The target is the cation tolerance protein CutA from Leptospirillum: MSVSLLLFSHPDVQAAEHLVRTLVEDRVIACGHLFPAGVSIYSWEGKTVRDQEVNVLVKLSRAACPVAMERIRAAHPYRVPEILSWSVEEGNPDYLEWVLSSSLLLRNEKESR

The starting design is a 63-residue minibinder: DPEAYLSSEDAAQRFLVDYSDYFFLALEDGRLRVVADPDADVDEEMRAMFAAAERRLNEALAR

Co-folded model of the target and the binder:
């Protein structure tokens, strides 16, 4: 409902990490978990293709999803990048509140540097 | 009066957290927009509150 998950893949670990760091610092997303690089298998031009990619699982407010998706798309090397989102139905209430307060492009009310 | 109610950045932040199901955020040339969700039931008073929160937060961003 008010919290979303967002999944994207990226061929370059360092670029993906930099993008996630920037999104967290700008309070567009609450956090992003980069999984170890894995293998993607898919059909392309009549052939089965195998690529190495990293997947990133992002937690953010639903309200920030359009900004996050556009930032990821604009920074992504592919024309048609994998960027998917869906709503969180249930979760730890304290965790969900933290995600919301950390991903509305708002300053942290507890402390700022 | 929305401006009086949302007299601080903290008040604007709390309001947006509490109403996060009713809007989307956008950035336009480095400025924050608080855009009412067209599928949500948002009346004129809530739109005025979104506009006030938007102004308050953009003032903070300009610093």
């Amino acid at each position: 409902m008010s919290v979303s998950l967002l999944l994207f893949s990226h061929p370059d670990v360092q670029a993906a990490e930099h993008l996630v760091r920037t999104l967290v610092e700008d309070r567009v997303i609450a956090c992003g978990h980069l999984f170890p690089a894995g293998v993607s298998i898919y059909s392309w031009e009549g052939k089965t293709v195998r690529d190495q990619e990293v997947n990133v699982l992002v937690k953010l407010s639903r309200a920030a999803c359009p900004v996050a998706m556009e930032r990821i798309r604009a920074a992504h090397p592919y024309r048609v990048p994998e960027i998917l989102s869906w709503s969180v139905e249930e979760g730890n209430p304290d965790y969900l509140e933290w995600v919301l307060s950390s991903s509305l492009l708002l300053r942290n009310e507890k402390e700022s540097r | 009066d929305p401006e009086a109610y949302l007299s601080s950045e903290d008040a604007a932040q709390r309001f947006l957290v509490d109403y996060s199901d009713y809007f989307f955020l956008a950035l336009e040339d480095g400025r924050l927009r608080v855009v009412a969700d067209p599928d949500a039931d948002v009346d004129e008073e809530m739109r005025a509150m979104f506009a006030a929160a938007e102004r308050r937060l953009n003032e903070a961003l300009a610093r």

The site on CutA combines a helical stretch from Arg62 to Arg71, the first residues of the chain, and a leucine-rich segment from Leu100 to Glu109. The binder lays its first strand across the target's Ala63 and Pro66, and brings both helices up to the leucines. All structures and binding outcomes here are predictions, with no measured affinity behind them.

## Round 1: positions 10 and 57

We begin with D10E and L57I, and the design ranks better than the start. Binder position 10 has no stable target contact with either acid. On the second helix, Ile57 rests against the target's Leu106, as leucine did, so the contacts do not explain the gain. Both mutations stay, giving us the current lead.

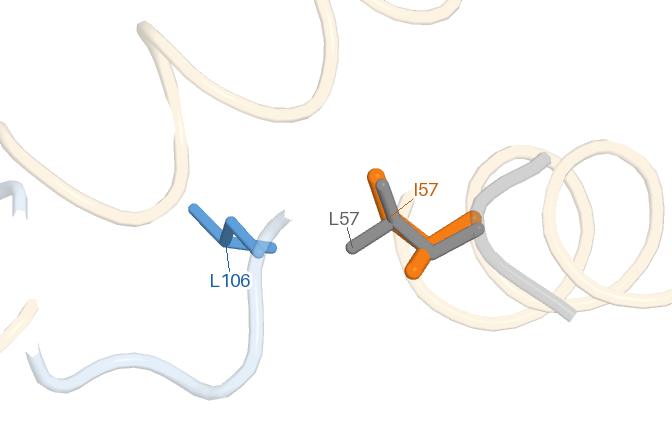
L57I beside the target's Leu106, with the old side chain in gray, the new one in orange and target residues in blue. Dashes in these pictures mark polar contacts in a single prediction; a bond that most other predictions lack is treated as absent in the text.

## Round 2: positions 24, 57 and 62

F24T, I57L and A62S together score far below the current lead. No reliable complex is predicted, so there are no new contacts to inspect. The binder's Ala62 made no lasting contact, and Leu57 restores the starting residue. Suspicion therefore falls on losing Phe24, which covered the target's Arg62, Ala63 and Pro66.

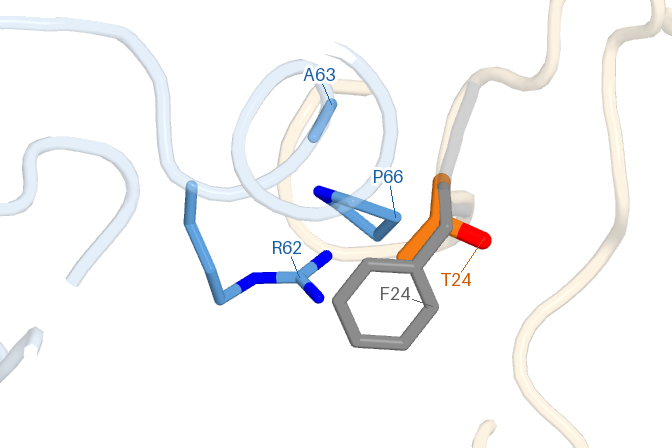
F24T with the target's Arg62, Ala63 and Pro66.

## Round 3: positions 24, 27 and 37

With F24Q, L27W and D37Y, predicted affinity is far lower, and the binder's placement is again uncertain. The Phe24 ring goes, a much bulkier residue replaces Leu27 beside the target's Leu105, and Asp37's salt bridge to the target's Arg62 is removed. Any of these could be responsible.

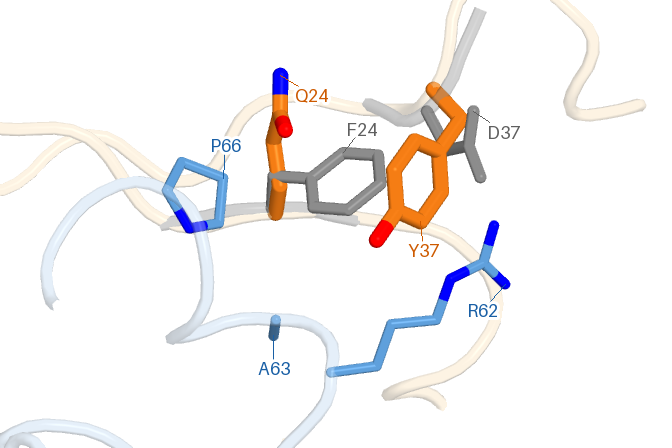
F24Q and D37Y with the target's Arg62, Ala63 and Pro66.

## Round 4: positions 20 and 32

S20N with L32F ranks better. In a binder loop, Ser20 only grazed the target, whereas Asn20 hydrogen-bonds to the backbone of its Ser2 and leans on its Leu100. On the second strand, Phe32 keeps leucine's contact with the target's Leu105 and also reaches Val67, plausibly filling that nonpolar space more fully. Either could help, and both join the current lead.

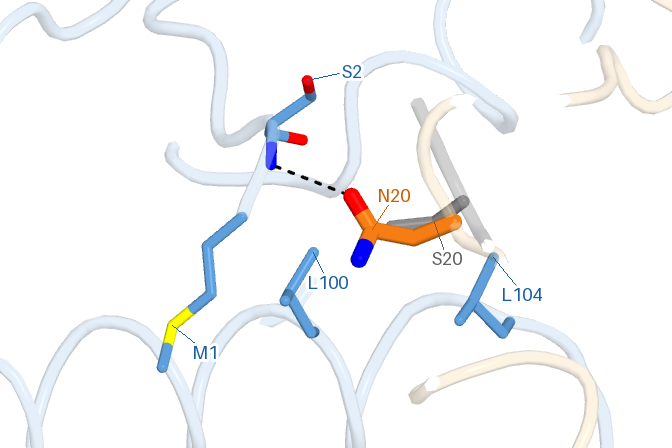
S20N with the target's Met1, Ser2, Leu100 and Leu104.

## Round 5: positions 10, 24 and 60

The combination of E10D, F24E and A60L ranks far worse. Glu24 forms a salt bridge with the target's Arg62 and still meets Pro66, but gives up the ring's contact with Ala63. Leu60 gains contact with the target's Leu106, while Asp10 sits near the like-charged Glu109. The new salt bridge does not rescue the design, perhaps because this patch favors broad nonpolar cover.

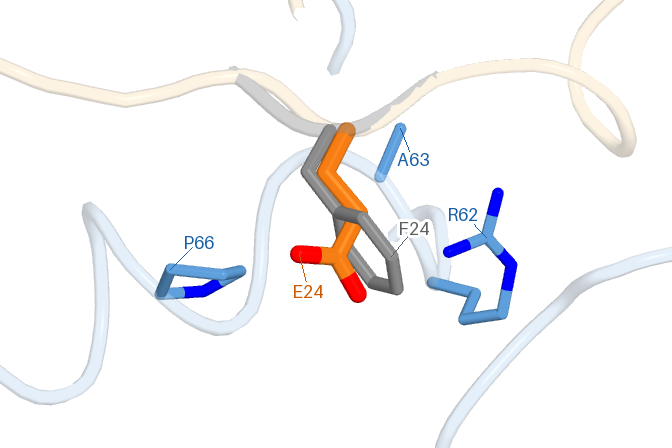
F24E with the target's Arg62, Ala63 and Pro66.

## Round 6: positions 10, 17 and 25

Predicted affinity falls sharply with E10H, V17I and L25W. His10 has no stable contact, and Ile17 keeps valine's partners. Trp25 retains the backbone hydrogen bond to the target's Ala63 and reaches Val28, Val67 and Ser103, but loses Leu105. The binder's Phe32 also loses the target's Val67. Tryptophan may be too large to sit here without disturbing its neighbors.

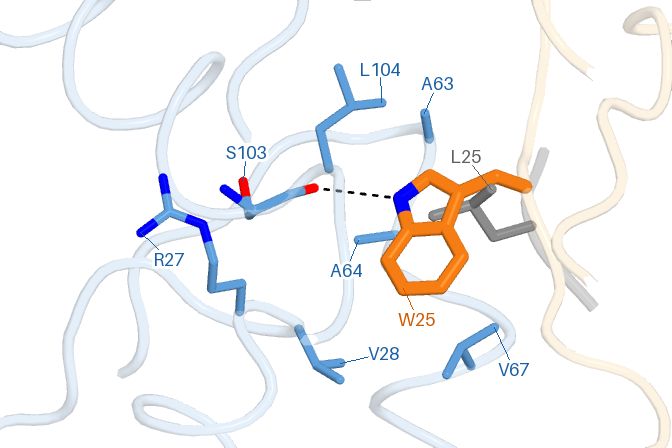
L25W among the target's Arg27, Val28, Ala63, Ala64, Val67, Ser103 and Leu104.

## Round 7: positions 24, 26 and 27

Three first-strand mutations, F24T, A26M and L27V, score below the current lead. Thr24 hydrogen-bonds to the target's Arg62 and touches Pro66, but no longer covers Ala63. Val27 settles against the target's Val67, which Met26 only brushes. Once more, a polar contact in place of the ring accompanies a loss.

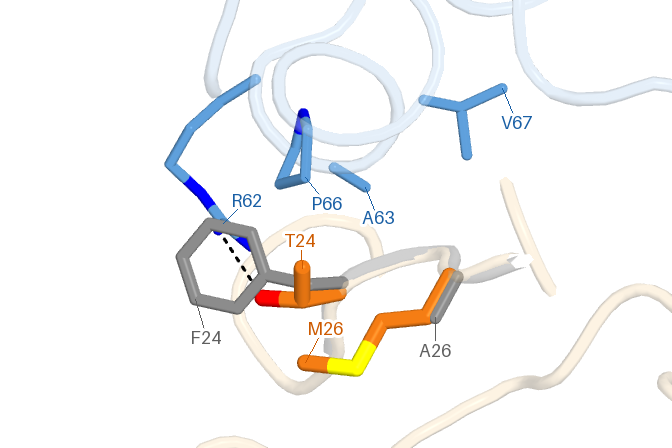
F24T and A26M with the target's Arg62, Ala63, Pro66 and Val67.

## Round 8: positions 10 and 26

E10D paired with A26G ranks much worse. Asp10 lies near the target's Glu109, where the charges may repel, and the binder's Glu9 and Gln13 lose contact with the target's Leu106 and Arg107, respectively. Gly26 skims the target's Val67 just as alanine did, but its flexibility could loosen the binding strand.

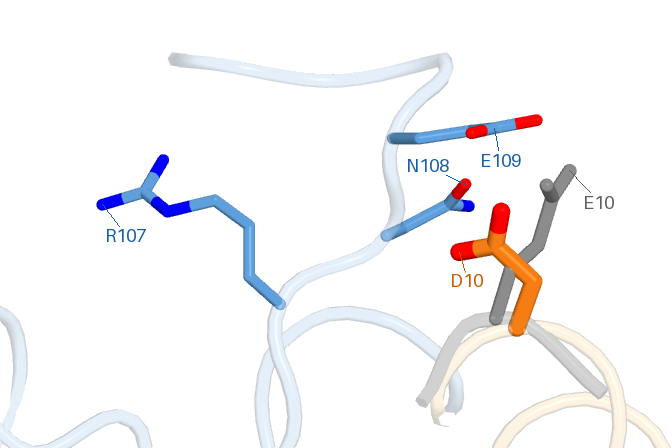
E10D with the target's Arg107, Asn108 and Glu109.

## Round 9: positions 10 and 21

For E10K and D21S, predicted affinity is lower. Lys10 makes only a glancing contact with the target's Glu109, so reversing the charge yields no salt bridge. In the binder's loop, Ser21 keeps the backbone bond to the target's Arg62 but loses aspartate's hydrogen bonds to Ser2, a plausible cost.

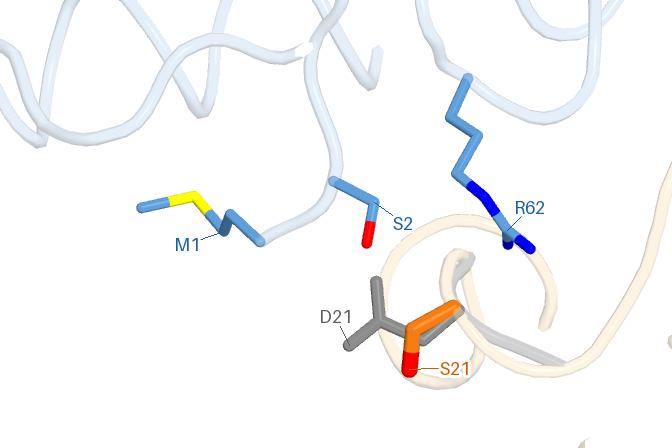
D21S with the target's Met1, Ser2 and Arg62.

## Round 10: positions 9, 26 and 57

E9N, A26P and I57V land far below the current lead, with no dependable binding arrangement predicted. Glu9 and Ile57 both lay against the target's Leu106, and both are shortened. Proline also lacks a backbone NH and fits poorly in a strand, so it could distort the segment that bonds to CutA.

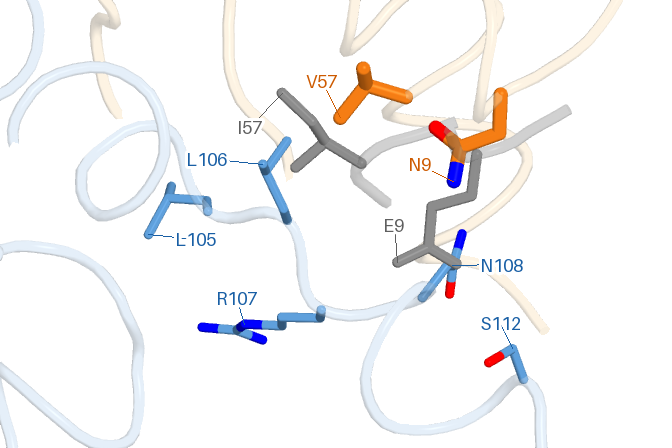
E9N and I57V with the target's Leu105, Leu106, Arg107, Asn108 and Ser112.

## Round 11: positions 25 and 32

The design carrying L25K and F32W ranks far worse. Leu25 nestled among the target's Ala63, Ala64, Leu104 and Leu105 and made a backbone bond to Ala63. Lys25 loses all of that and merely grazes Val67. Trp32 keeps phenylalanine's partners, so a charge at this nonpolar position is the likelier problem.

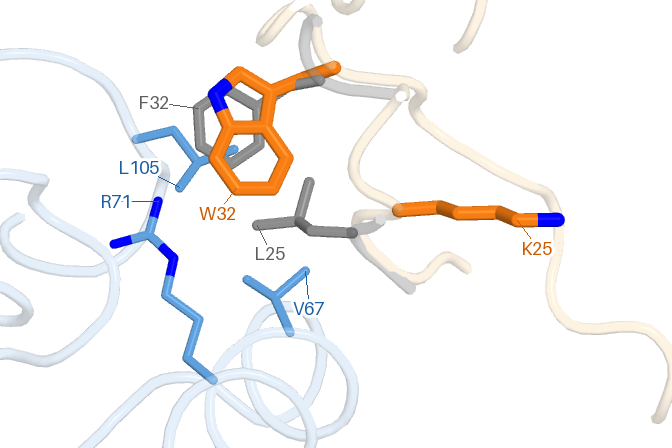
L25K and F32W with the target's Val67, Arg71 and Leu105, the old binder overlaid on the new pose.

## Round 12: positions 21 and 32

D21E with F32L scores below the current lead. The longer Glu21 trades hydrogen bonds with the target's Ser2 for one to the backbone of Met1. Leu32 holds on to the target's Leu105 but falls short of Val67, and the binder's first helix sheds contacts too. Both mutations are candidates for the decline.

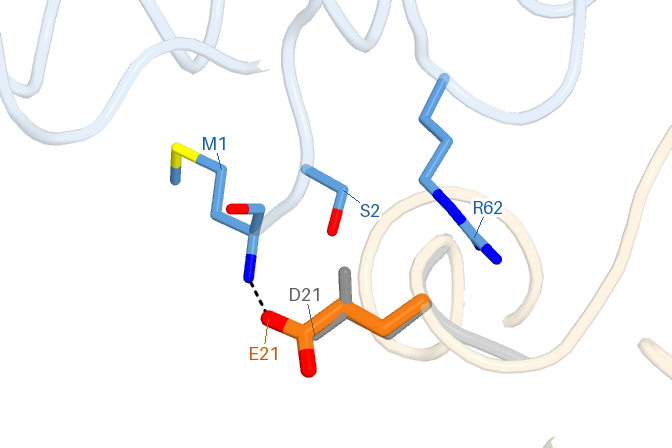
D21E with the target's Met1, Ser2 and Arg62.

## Round 13: positions 17 and 20

With V17Q and N20Y, the design drops far down the ranking. On the first helix, polar Gln17 exchanges valine's contact with the target's Leu100 for Leu104. Tyr20 lies against the target's Ser2 and Leu100 without asparagine's hydrogen bond, and the binder's Arg14 loses its salt bridge to the target's Glu97. Larger residues may crowd this corner.

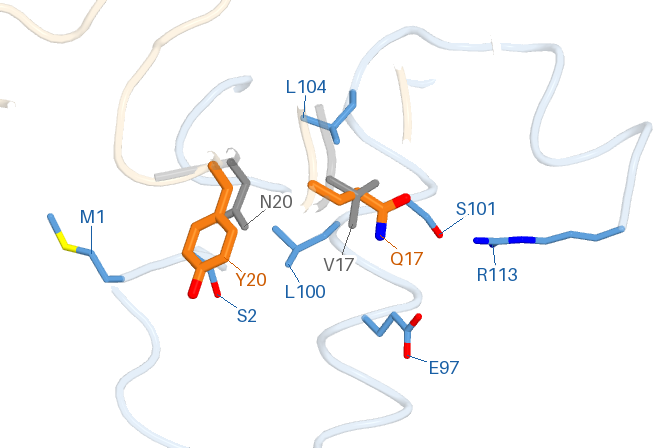
N20Y and V17Q with the target's Met1, Ser2, Glu97, Leu100, Ser101, Leu104 and Arg113.

## Round 14: positions 10 and 26

E10D and A26Q leave predicted affinity about unchanged, and neither is kept. Asp10 touches the target's Asn108 and hydrogen-bonds to the backbone of Glu109 despite their like charges. Gln26 lightly brushes the target's Pro66 and Val67. Since Asp10 is tolerated here, glycine becomes the stronger suspect in round 8.

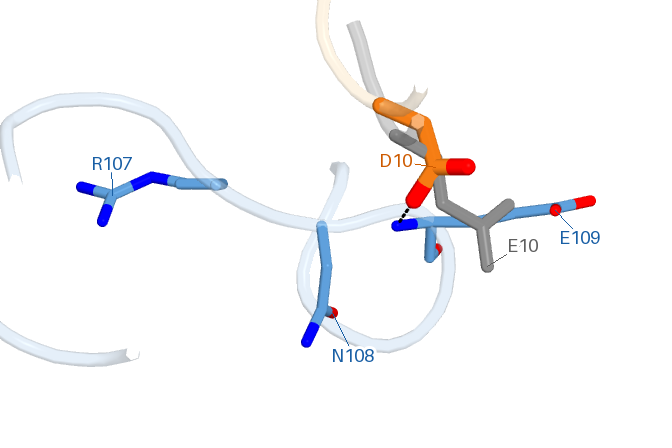
E10D alongside the target's Arg107, Asn108 and Glu109.

## Round 15: positions 24 and 61

F24N together with L61R ranks far worse. Asn24 hydrogen-bonds to the target's Arg62 but abandons Ala63 and Pro66. On the second helix, Arg61 reaches the backbone of the target's Leu105, where leucine had no stable contact. Every polar replacement of Phe24 so far has come with a loss, which points toward the missing ring.

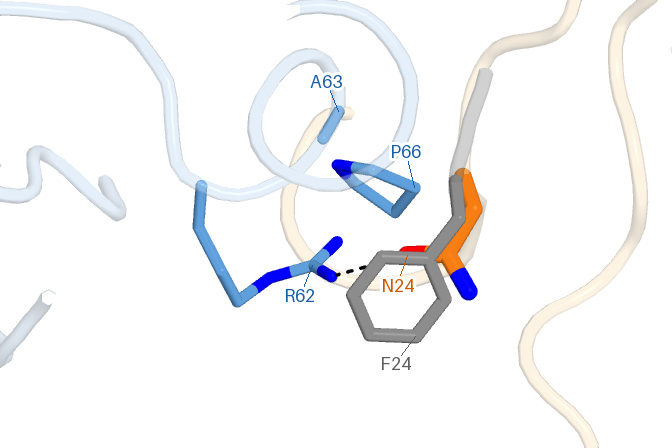
F24N with the target's Arg62, Ala63 and Pro66.

## Round 16: positions 9 and 25

Predicted affinity is much lower with E9M and L25N. Met9 leaves the target's Leu106. Asn25 preserves the backbone bond to the target's Ala63 and adds a hydrogen bond to the backbone of Leu104, but loses the nonpolar contacts with Ala64, Leu104 and Leu105. Hydrogen bonds seem a poor substitute for leucine's fit.

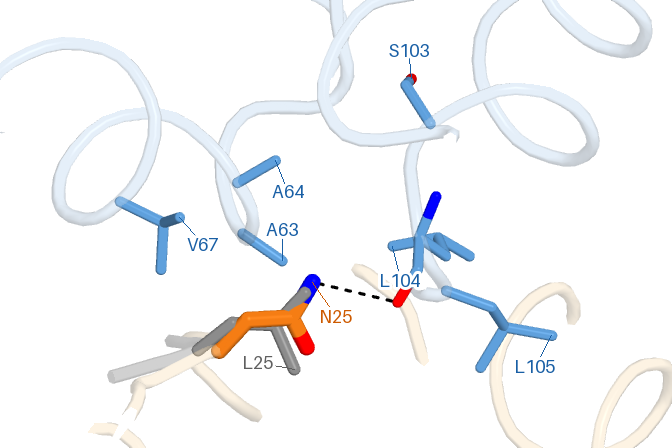
L25N among the target's Ala63, Ala64, Val67, Ser103, Leu104 and Leu105.

## Round 17: positions 7, 26 and 61

S7A, A26F and L61K score above the current lead. Binder position 7 has no stable contact before or after. Phe26 lies on the target's Pro66, a surface well suited to a ring, and Leu25 gains a backbone bond to the target's Val67. Lys61 runs along the target's Leu105 and hydrogen-bonds to its backbone and that of the target's Asp26. We cannot divide the credit, and all three mutations go forward.

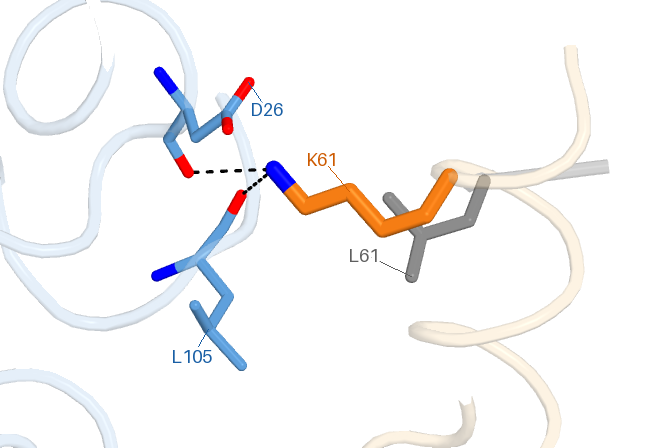
L61K with the target's Asp26 and Leu105.

## Round 18: positions 32 and 48

F32L with A48E ranks far worse. Binder position 48 has no stable target contact, although an effect on the fold is possible. Leu32 again loses the target's Val67, while Glu9 swaps the target's Leu106 for a salt bridge with Arg107. Both reversions to Leu32 have now scored lower, supporting a role for phenylalanine's reach.

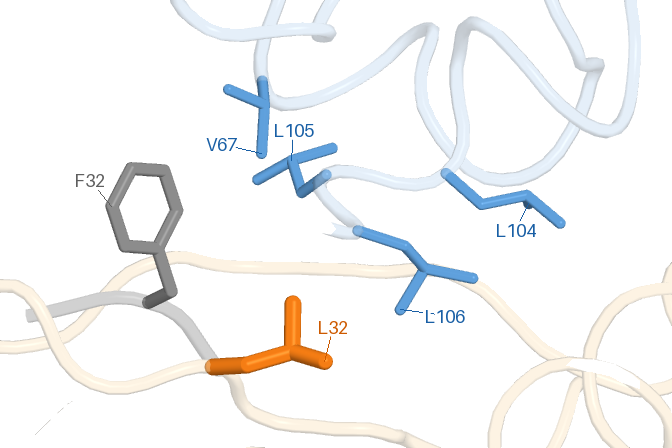
F32L with the target's Val67, Leu104, Leu105 and Leu106.

## Round 19: positions 20 and 26

N20V and F26L score about level with the current lead, which stays in place. Val20 loses the hydrogen bond to the target's Ser2 but still meets Leu100, and Leu26 takes over the contact with the target's Pro66. Neither that bond nor the ring at position 26 appears essential.

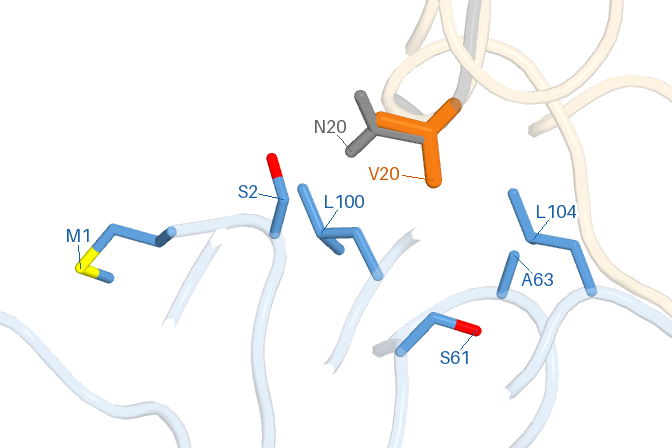
N20V with the target's Met1, Ser2, Ser61, Ala63, Leu100 and Leu104.

The best design overall comes from round 17 and carries S7A, D10E, S20N, A26F, L32F, L57I and L61K. It ranks far better than the start, with a confidently predicted interface.

Its sequence is: DPEAYLASEEAAQRFLVDYNDYFFLFLEDGRFRVVADPDADVDEEMRAMFAAAERRINEAKAR

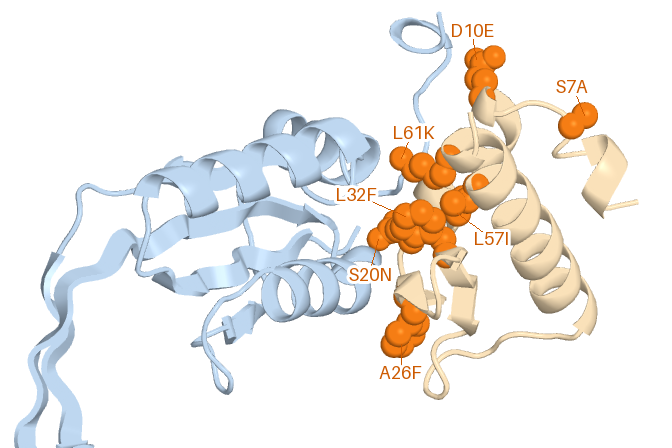
The final complex, with the target in pale blue, the binder in pale orange and side chains that differ from the start as orange spheres.

So what does CutA want from a binder? Because mutations came in groups, the preferences at single positions are inferences. The predictions favor a first strand that makes backbone bonds to the target's Ala63 and Val67 and covers the surface with nonpolar side chains. That means Phe24 over the target's Arg62, Ala63 and Pro66, Leu25 against its Leu104 and Leu105, and phenylalanine or leucine at binder position 26. Behind them, Phe32 spans the target's Val67 and Leu105.

Around that core, the predictions favor compact residues at binder positions 17 and 20, Asp21 bonding to the start of the target chain, Ile57 against the target's Leu105 and Leu106, and Lys61 reaching its backbone. They argue against polar residues at binder position 24, polar, charged or oversized ones at 25, and glycine or proline at 26. On this target, a new hydrogen bond or salt bridge is not expected to repay the loss of a well-fitted nonpolar side chain in the core.